# Designing an antibody against proteasome assembly chaperone 3

The surface this antibody covers combines exposed helices, the edge of a strand and neighbouring loops, with charged and nonpolar side chains close together. It belongs to proteasome assembly chaperone 3 from Unionidae, and the sequence may represent just one domain. All structures and outcomes here are computed, so experiments could tell a different story.

Target sequence: MAAPKDLCDLSPSSFPVKNNRIAVEVNSHKTELVCCKFEDRIFCIVTQYQKLGMLVDVTRENVLEETDTATPSYSTRVLLGKDEPMTHVLAKTLVSKLDVHKPIILAMALKDTAPSSVKKLAEYLTQLVST

Starting antibody variable domains: VH: EVQLQESGPSLVKPSQTLSLTCSVTGDSITSHDWSWIRKFPGNKLEYMGYISSGGRTYYHPSLKSRISITRDTSKNQYYLQLNSVTTEDTATYYCASDETEVWGAGTTVTVSS VL: DIVLTQSPATLSVTPGDSVSLSCRASQSVEYDLHWYQQKSHESPRLLIKYIFFSMSGIPSRFSGSGSGTDFTLSINSVETEDFGMYFCQQSYKRPLTFGGGTKLEIK

A model of the two together, with the target as the first chain:
């Protein structure tokens, strides 16, 4: 039996939480973005095909302790995959424009890590999460 | 492409209010966070505060009593007001987009009698 | 407030030299350390975001490294266009702060 090719094969109608998905092409790399909103966290997937990749726990530092919100500060912790500086940088860049009050679990599998490409993906992710 | 341009007076008297405008082109002002940064004589940079895409503000604690950042979405502009200025507020003032990625050209403001 | 200490304050070099500029944080800023260049009569320009993530159009001779509290901007084979001020900036905690800068000047 072949392994599932698409880790996002779960039907939205059969899943107990709201989710959104979009497929885009950035710098000639087809990319799939998925956002699943849970009661206590948000699960995001950004993949350029074939695997779920790395899992990174992203938590907003000190946002709930201040009035009238400043720029969010995010901490990152690698849950699965290699814990390398680039992993944290990519995760922070992808979530840099999100304004959410829940912890984020980010699954990312990127072939194209050029800054302009990653920033464009962050824009798509922000739009997807805001829906 | 986002572009920013500061405008306002180059000379302000002590105790008056400094008012600057940042004009934004290339994107909607509601799509980003917008900052004010200043550079003092001697090359010291200070992050003054911002207005978020949703209209919320953050101010540097040392300025909180006399700073105001506002915006006008119909003009695609945002503004700095700094009350009760002193000669210590002499600086080049910059507007900038999200996390200081795109900067305006800067405008030099001198506070003197 | 997180204090960023840049050293040296001034660095005098001959074009072609390779140099390293230091930024030291008073507490960990994780990966939220960015580098700016400001040439005479110009606004600051973001060179490197998140320690080592070079912005589009930045020459490959610029690179960043470090972690936690100690960070370095390296310029391999300085060119005459590279002279100016260099600032580090942290975005880990409010207030956002800049280092005092390093002036890179011709020897």
């Amino acid at each position: 039996m072949a392994a599932p090719k698409d880790l996002c094969d779960l039907s939205p109608s059969s899943f107990p939480v709201k989710n959104n998905r979009i497929a885009v092409e950035v710098n000639s790399h087809k990319t799939e973005l998925v956002c699943c909103k849970f009661e206590d966290r948000i699960f995001c997937i950004v993949t350029q095909y074939q695997k779920l990749g790395m899992l990174v726990d992203v938590t907003r530092e000190n946002v709930l302790e201040e009035t009238d919100t400043a720029t969010p500060s995010y901490s990152t912790r690698v849950l699965l995959g290699k814990d390398e500086p680039m992993t944290h940088v990519l995760a922070k860049t992808l979530v840099s424009k999100l304004d959410v009050h829940k912890p984020i679990i980010l699954a990312m599998a990127l072939k194209d890590t050029a800054p302009s490409s990653v920033k464009k993906l962050a824009e798509y992710l922000t739009q997807l999460v805001s829906t | 492409e986002v572009q920013l341009q500061e405008s306002g007076p180059s000379l302000v008297k002590p105790s008056q209010t400094l008012s600057l405008t940042c004009s934004v082109t290339g994107d909607s002002i509601t799509s980003h966070d917008w900052s004010w940064i200043r550079k003092f004589p001697g090359n010291k940079l200070e992050y003054m505060g911002y207005i978020s895409s949703g209209g919320r503000t953050y101010y540097h604690p040392s300025l909180k009593s006399r700073i105001s950042i506002t915006r006008d979405t119909s003009k695609n502009q945002y503004y700095l007001q700094l009350n009760s200025v002193t000669t210590e507020d002499t600086a080049t003032y910059y507007c900038a987009s999200d996390e200081t990625e795109v900067w305006g050209a800067g405008t030099t403001v001198t506070v003197s009698s | 407030d997180i204090v960023l200490t840049q050293s040296p304050a001034t660095l005098s070099v001959t074009p072609g030299d390779s140099v390293s500029l230091s930024c030291r944080a008073s507490q960990s800023v994780e990966y939220d350390l960015h580098w700016y260049q400001q040439k005479s009569h110009e606004s600051p320009r973001l060179l490197i975001k998140y320690i080592f993530f070079s912005m589009s159009g930045i020459p490959s001779r610029f690179s960043g490294s470090g972690s936690g509290t100690d960070f370095t901007l390296s310029i391999n084979s300085v060119e005459t266009e590279d002279f100016g001020m260099y600032f580090c900036q942290q975005s880990y905690k409010r207030p956002l702060t800049f280092g005092g800068g390093t002036k890179l000047e011709i020897k």

Numbering runs sequentially along each chain. Antibody residues are marked heavy or light, and all others belong to the target. Each mutant is built on and compared with the current lead, initially the starting antibody.

## 1. What do heavy R56H, light E30Y and light F52T do?

Heavy Arg56 grazes Thr69, light Glu30 rests on Ser75 and forms a salt bridge with Lys92, and light Phe52 covers Pro85, Met86 and Val89.

The mutant scores far below the current lead and is dropped. No reliable binding pose emerges. Removing both a negative charge and a nonpolar ring may be responsible, but the effects cannot be separated.

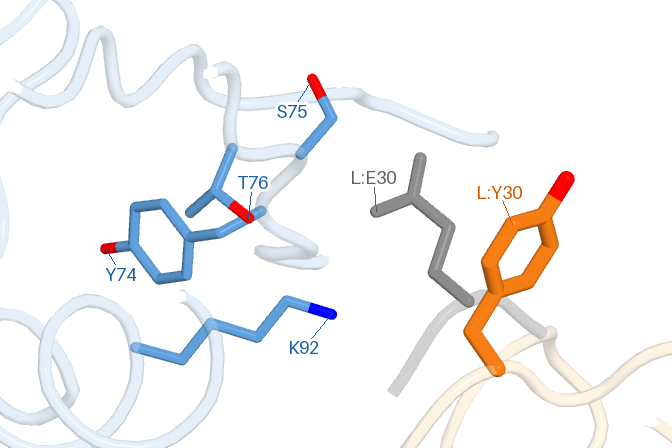
Light E30Y near Tyr74, Ser75, Thr76 and Lys92, with the old side chain gray, the new one orange and target residues blue. In every panel, a dashed line is a polar contact in that particular model; the description keeps to bonds found in a majority of the models.

## 2. How do heavy Y58W, light Y31S and light S54H fare?

Heavy Tyr58 brushes Thr69 and Ala70, and light Ser54 brushes Pro115. Light Tyr31 lies against Pro85, His88 and Lys92.

These substitutions are predicted to diminish binding sharply and are discarded. The model cannot place the antibody with confidence. Serine is too small to cover the helix as tyrosine does, which is one plausible cause.

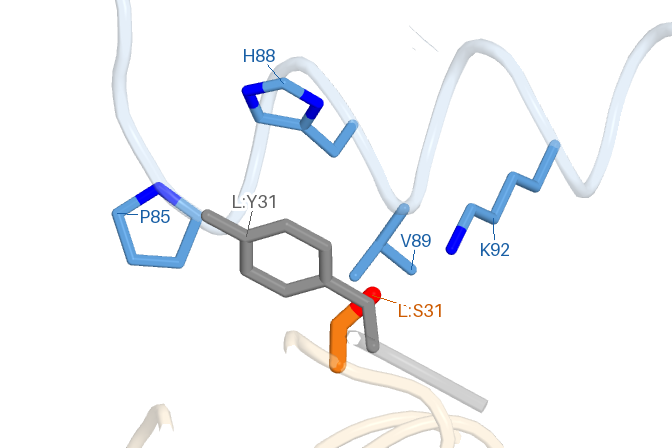
Light Y31S beside Pro85, His88, Val89 and Lys92.

## 3. What follows from light E30D, D32E and Y92F?

Light Glu30 and light Asp32 both pair with Lys92, while light Tyr92 hydrogen-bonds to Ser73 through its backbone.

Conservative as it looks, this mutant falls far below the current lead, which stays. Its pose is uncertain. Both acids keep their charge but change length, so reach toward Lys92 may matter, though the lost tyrosine hydroxyl could also contribute.

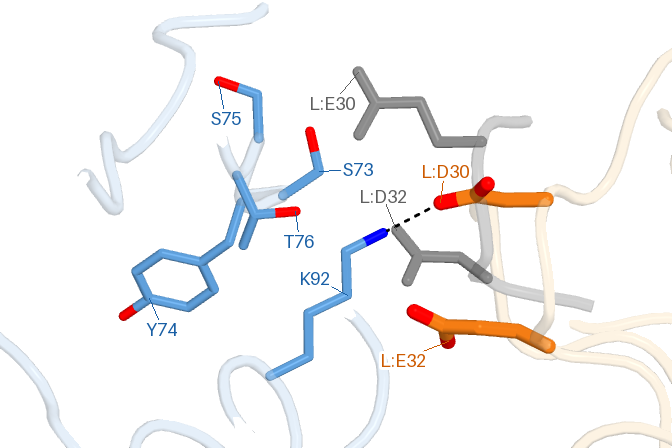
Light E30D and D32E with Ser73, Tyr74, Ser75 and Lys92.

## 4. What happens with heavy Y50F, light F52W and light R94Q?

Heavy Tyr50 contacts Thr71, and light Phe52 sits on the Pro85 to Val89 patch. Light Arg94 lies along Ala70 and Thr71, hydrogen-bonding to their backbone.

Predicted binding diminishes greatly, and the set is rejected. Without a dependable pose, explanations are tentative: tryptophan may fit the patch poorly, or the altered loop contacts may be costly.

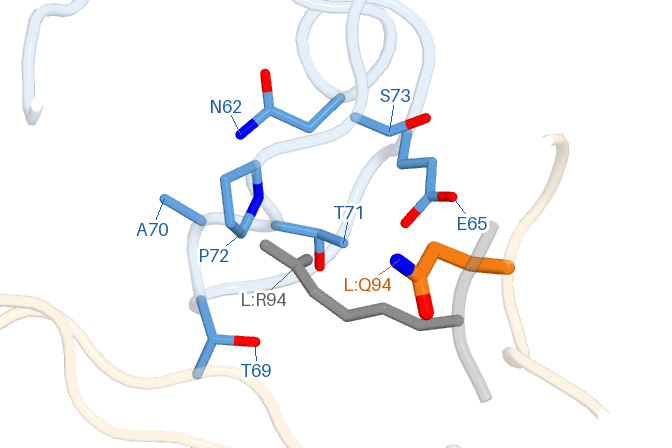
Light R94Q by the target loop containing Thr69, Ala70, Thr71 and Pro72.

## 5. How do heavy T57I, light Y92R and light K93R compare?

Heavy Thr57 only skims Thr69, and light Lys93 skims Glu61 and Ser73. Light Tyr92 has its backbone bond to Ser73.

This mutant scores above the current lead and replaces it. Both arginines form salt bridges with Glu61, light Arg92 adds hydrogen bonds to Ser73 and Ser75, and heavy Ile57 bonds through its backbone to Thr69. Together these gains seem to outweigh the loss of light Glu30's salt bridge and the proximity of light Arg92 to the similarly charged Lys92.

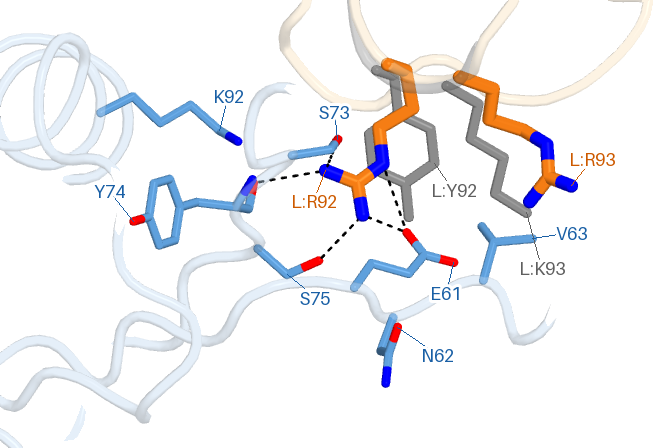
Light Y92R and K93R near Glu61, Ser73, Ser75 and Lys92.

## 6. What comes of heavy S53L and light F53W?

Heavy Ser53 has no lasting contact. In the current lead, light Phe53 touches Val89 and Pro115.

The pair is predicted to boost binding and is carried forward. Light Trp53 extends to Met86, Leu90, Thr93 and Val118 and hydrogen-bonds to the Thr113 backbone. Heavy Leu53 settles against Lys97, and light Met55 now meets Pro115. Greater nonpolar burial probably helps, although neither substitution is tested alone.

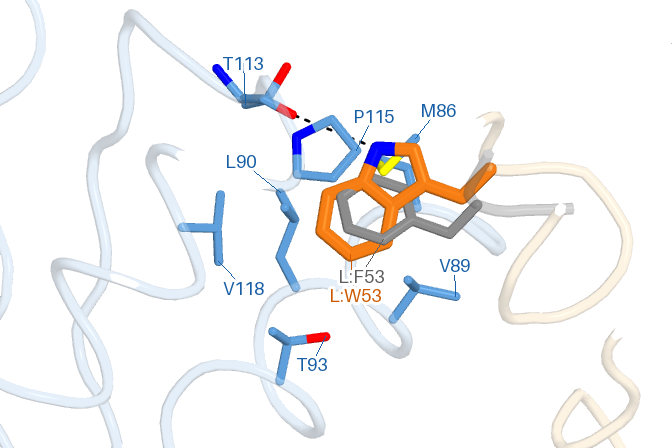
Light F53W among Met86, Val89, Leu90, Thr93, Thr113, Pro115 and Val118.

## 7. Where do heavy Y50H, light D32S and light R92L lead?

Heavy Tyr50 now just grazes Ala70 and Thr71. Light Asp32 pairs with Lys92, and light Arg92 pairs with Glu61 while bonding to Ser73 and the Tyr74 backbone.

The result scores below the current lead and is set aside. Heavy His50 and light Ser32 make no stable contacts, and light Leu92 hardly reaches Thr71. Neutral side chains cannot replace the lost salt bridges, which likely explains the decline.

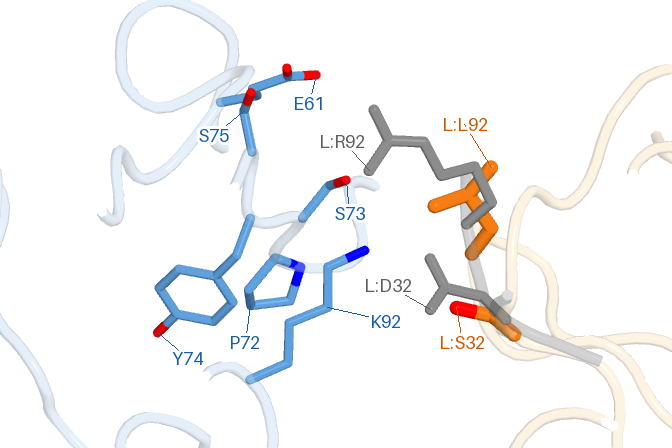
Light R92L and D32S with Glu61, Ser73, Tyr74 and Lys92.

## 8. What is the effect of heavy Y50R, heavy R56Y and light F52Y?

Heavy Tyr50 remains marginal, heavy Arg56 lies on Thr69 and forms a salt bridge with Asp99, and light Phe52 covers Pro85, Met86 and Val89.

A large drop in predicted binding rules this mutant out. Heavy Arg50 adds little, heavy Tyr56 touches Ala70 and Asp99 without charge pairing, and light Tyr52 retains only Pro85. The missing salt bridge and reduced helix coverage are both suspects.

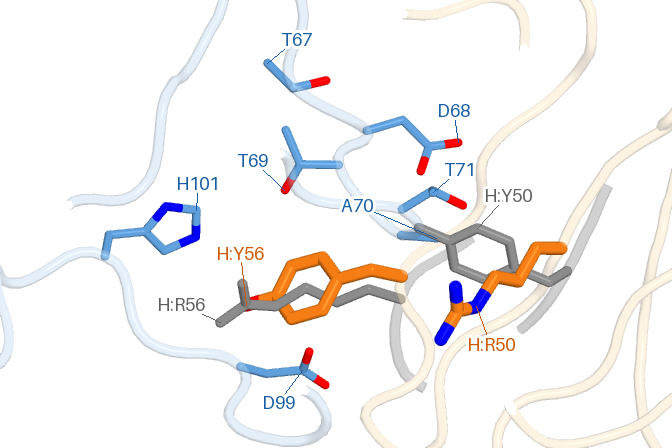
Heavy R56Y and Y50R near Thr69, Ala70, Thr71 and Asp99.

## 9. What does heavy S52N do alone?

Heavy Ser52, in CDR-H2, has no consistent partner on the target.

The substitution is predicted to boost binding and joins the current lead. Heavy Asn52 just reaches Asp99. Its longer amide side chain could suit that acid, but such a faint contact does not fully explain the gain.

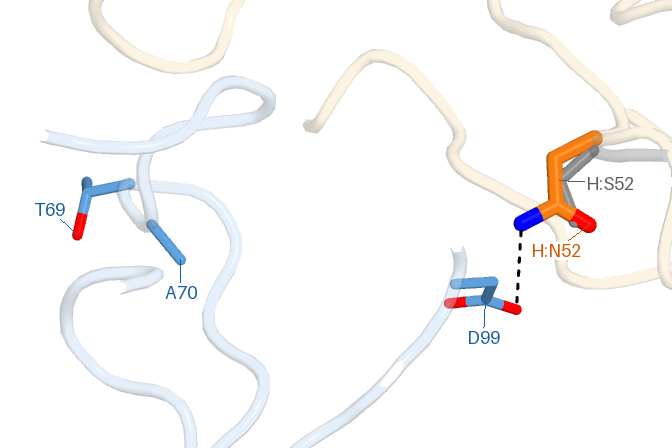
Heavy S52N near Thr69, Ala70 and Asp99.

## 10. How does heavy S31G fare?

Heavy Ser31, in CDR-H1, hydrogen-bonds to Lys97 through its backbone.

The mutant scores about level with the current lead, which is retained. Heavy Gly31 only brushes Lys97, while light Arg92 gains a bond to the Tyr74 backbone. The original bond may be minor, or its loss may be offset.

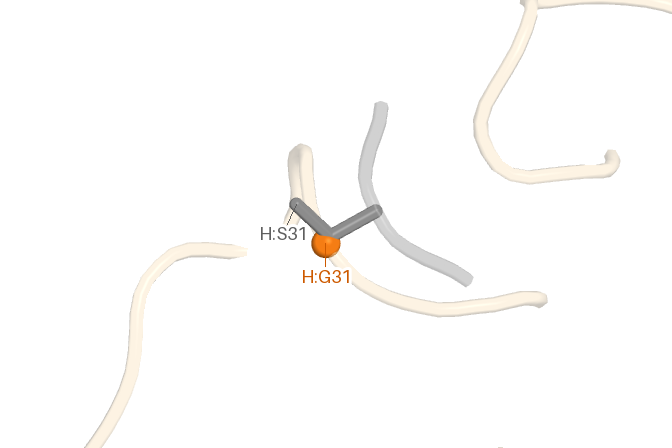
Heavy S31G, with no target residue near enough to be drawn.

## 11. What happens with heavy H32D?

Heavy His32 also hydrogen-bonds to Lys97.

This substitution is predicted to diminish binding and is not kept. Heavy Asp32 forms salt bridges with Lys97 and Lys119, but heavy Asp98 loses its hold on Lys119. The new acid may compete with an existing one and crowd negative charge together. Contacts gained by the light chain evidently do not compensate.

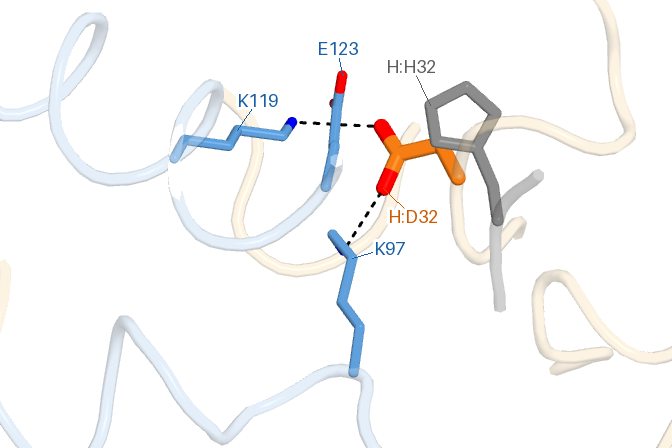
Heavy H32D with Lys97, Lys119 and Glu123.

## 12. What do heavy S31A, heavy E99D and light Y31F change?

Heavy Ser31 has its backbone bond to Lys97, heavy Glu99 grazes Ser96, and light Tyr31 rests on Pro85 and His88.

The mutant ends up below the current lead and is dropped. Heavy Ala31 and light Phe31 preserve the old contacts, and heavy Asp99 loses only a marginal one. The contacts offer no clear explanation.

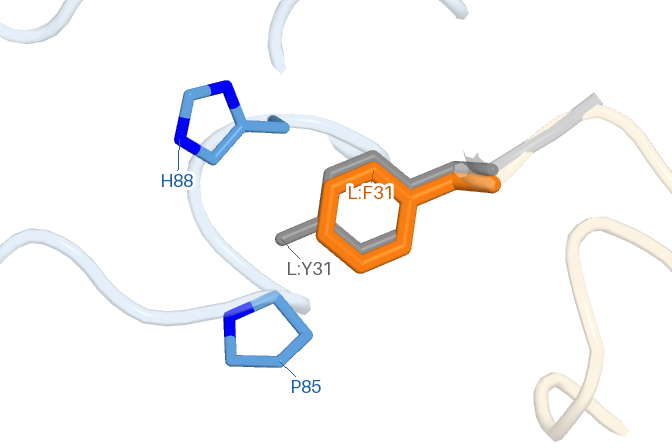
Light Y31F against Pro85 and His88.

## 13. How do heavy Y58H, light Y31H and light Y50T perform?

Heavy Tyr58 has no regular contact at this stage. Light Tyr31 covers Pro85 and His88, and light Tyr50 covers Val89 and Lys92.

Predicted binding diminishes, so the current lead stands. Neither histidine engages the target, and light Thr50 keeps only Val89. The antibody shifts, and heavy Arg56 parts from Asp99. The light-chain tyrosines may help seat the whole interface on the helix.

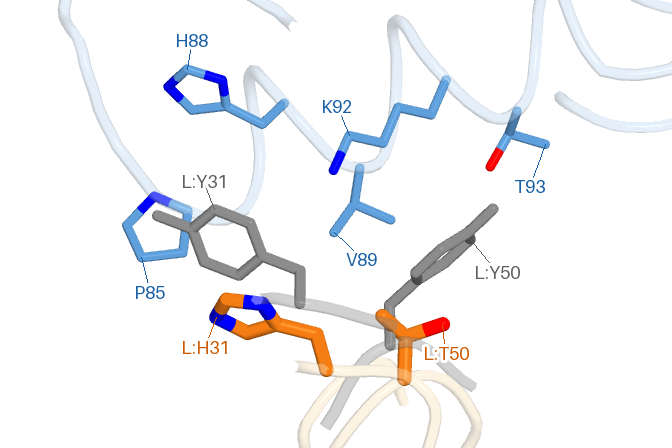
Light Y50T and Y31H along Pro85, His88, Val89, Lys92 and Thr93.

## 14. What does light Y31K do alone?

Light Tyr31, in CDR-L1, presents its ring to Pro85 and His88.

This mutant scores far below the current lead and is discarded. Light Lys31 scarcely touches Pro85, and light Arg92 loses a bond to Ser75, although heavy Tyr50 gains contact with Thr71. A flexible, positive side chain probably substitutes poorly for a flat ring, especially near Lys92.

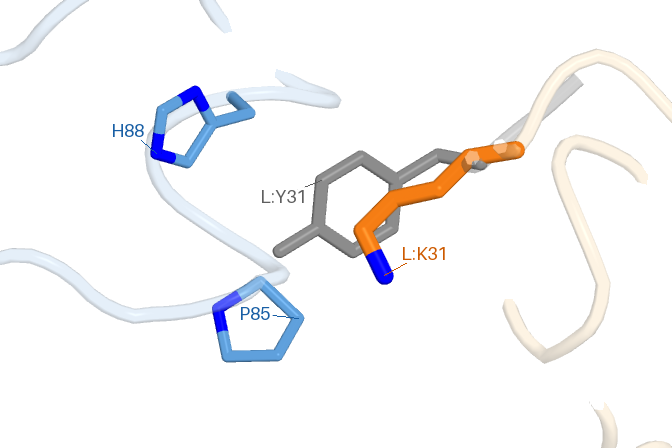
Light Y31K beside Pro85 and His88.

## 15. What comes of light S54N?

Light Ser54 sits at the fringe of the interface, grazing Pro115.

Predicted binding is essentially unchanged, and the serine stays. Light Asn54 makes the same faint contact, suggesting that this position tolerates either small polar residue.

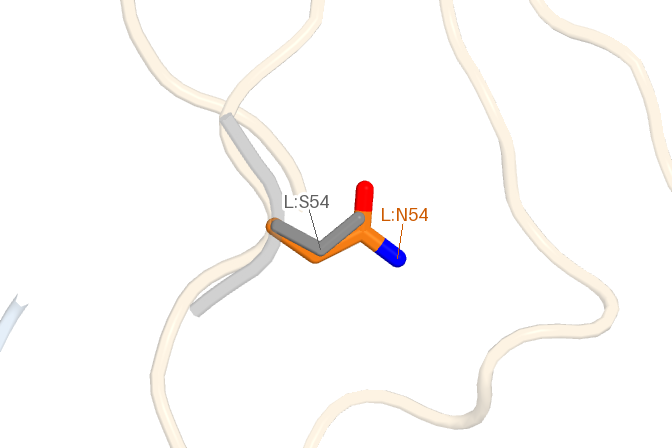
Light S54N, with no target residue within drawing range.

## 16. How do heavy G54H, heavy E99D and light R94G compare?

Heavy Gly54 has no firm contact, heavy Glu99 brushes Ser96, and light Arg94 lies on Ala70 and Pro72.

The mutant scores above the current lead and takes its place. Heavy His54 hydrogen-bonds to the backbone of Lys97 and Leu98, while heavy Asp99 stays clear and light Gly94 skims Thr71 and Ser73. Heavy Tyr58 now rests on Ala70 and Thr71, perhaps using space the arginine vacates, and light Glu30 regains Lys92. The new bonds and repacking may both help. Heavy E99D also appears in the lower-scoring mutant 12, so its own effect is unresolved.

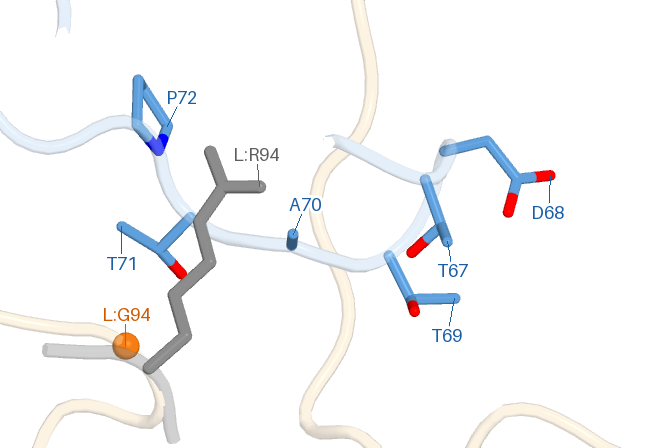
Light R94G beside the target loop from Thr67 to Pro72.

## What the predictions favor

Mutant 16 is the best overall, scoring far above the starting antibody with a confidently modelled interface. It carries heavy S52N, S53L, G54H, T57I and E99D, plus light F53W, Y92R, K93R and R94G.

Final sequences: VH: EVQLQESGPSLVKPSQTLSLTCSVTGDSITSHDWSWIRKFPGNKLEYMGYINLHGRIYYHPSLKSRISITRDTSKNQYYLQLNSVTTEDTATYYCASDDTEVWGAGTTVTVSS VL: DIVLTQSPATLSVTPGDSVSLSCRASQSVEYDLHWYQQKSHESPRLLIKYIFWSMSGIPSRFSGSGSGTDFTLSINSVETEDFGMYFCQQSRRGPLTFGGGTKLEIK

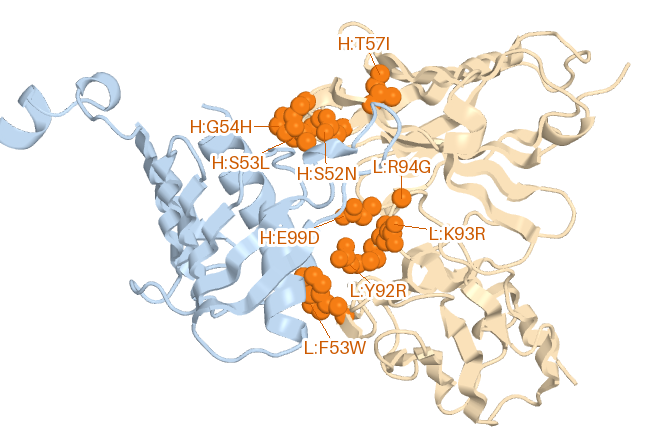
The final complex, with the target pale blue, the antibody pale orange and side chains that differ from the start as orange spheres.

On the helical surface from Pro85 to Thr93, the predictions favor aromatic rings: light Tyr31, Tyr50 and Phe52, with light Trp53 reaching toward Pro115 and Val118. They also favor complementary charges, with light Glu30 and Asp32 at Lys92, light Arg92 at Glu61, and heavy Asp98 and Glu101 at Lys119.

The target's loops suit a mixture of packing and hydrogen bonding. Heavy Leu53 and His54 meet Lys97 and Leu98, heavy Asn52, Arg56 and Tyr58 surround Asp99, and heavy Tyr58 also covers Ala70 to Pro72. Many of these preferences rest on grouped substitutions.

The clearest things to avoid are lysine at light 31 and an extra acid at heavy 32. With less certainty, the predictions also disfavor replacing light Phe52, shrinking the tyrosines on the helix, and resizing or neutralizing the acids that face Lys92.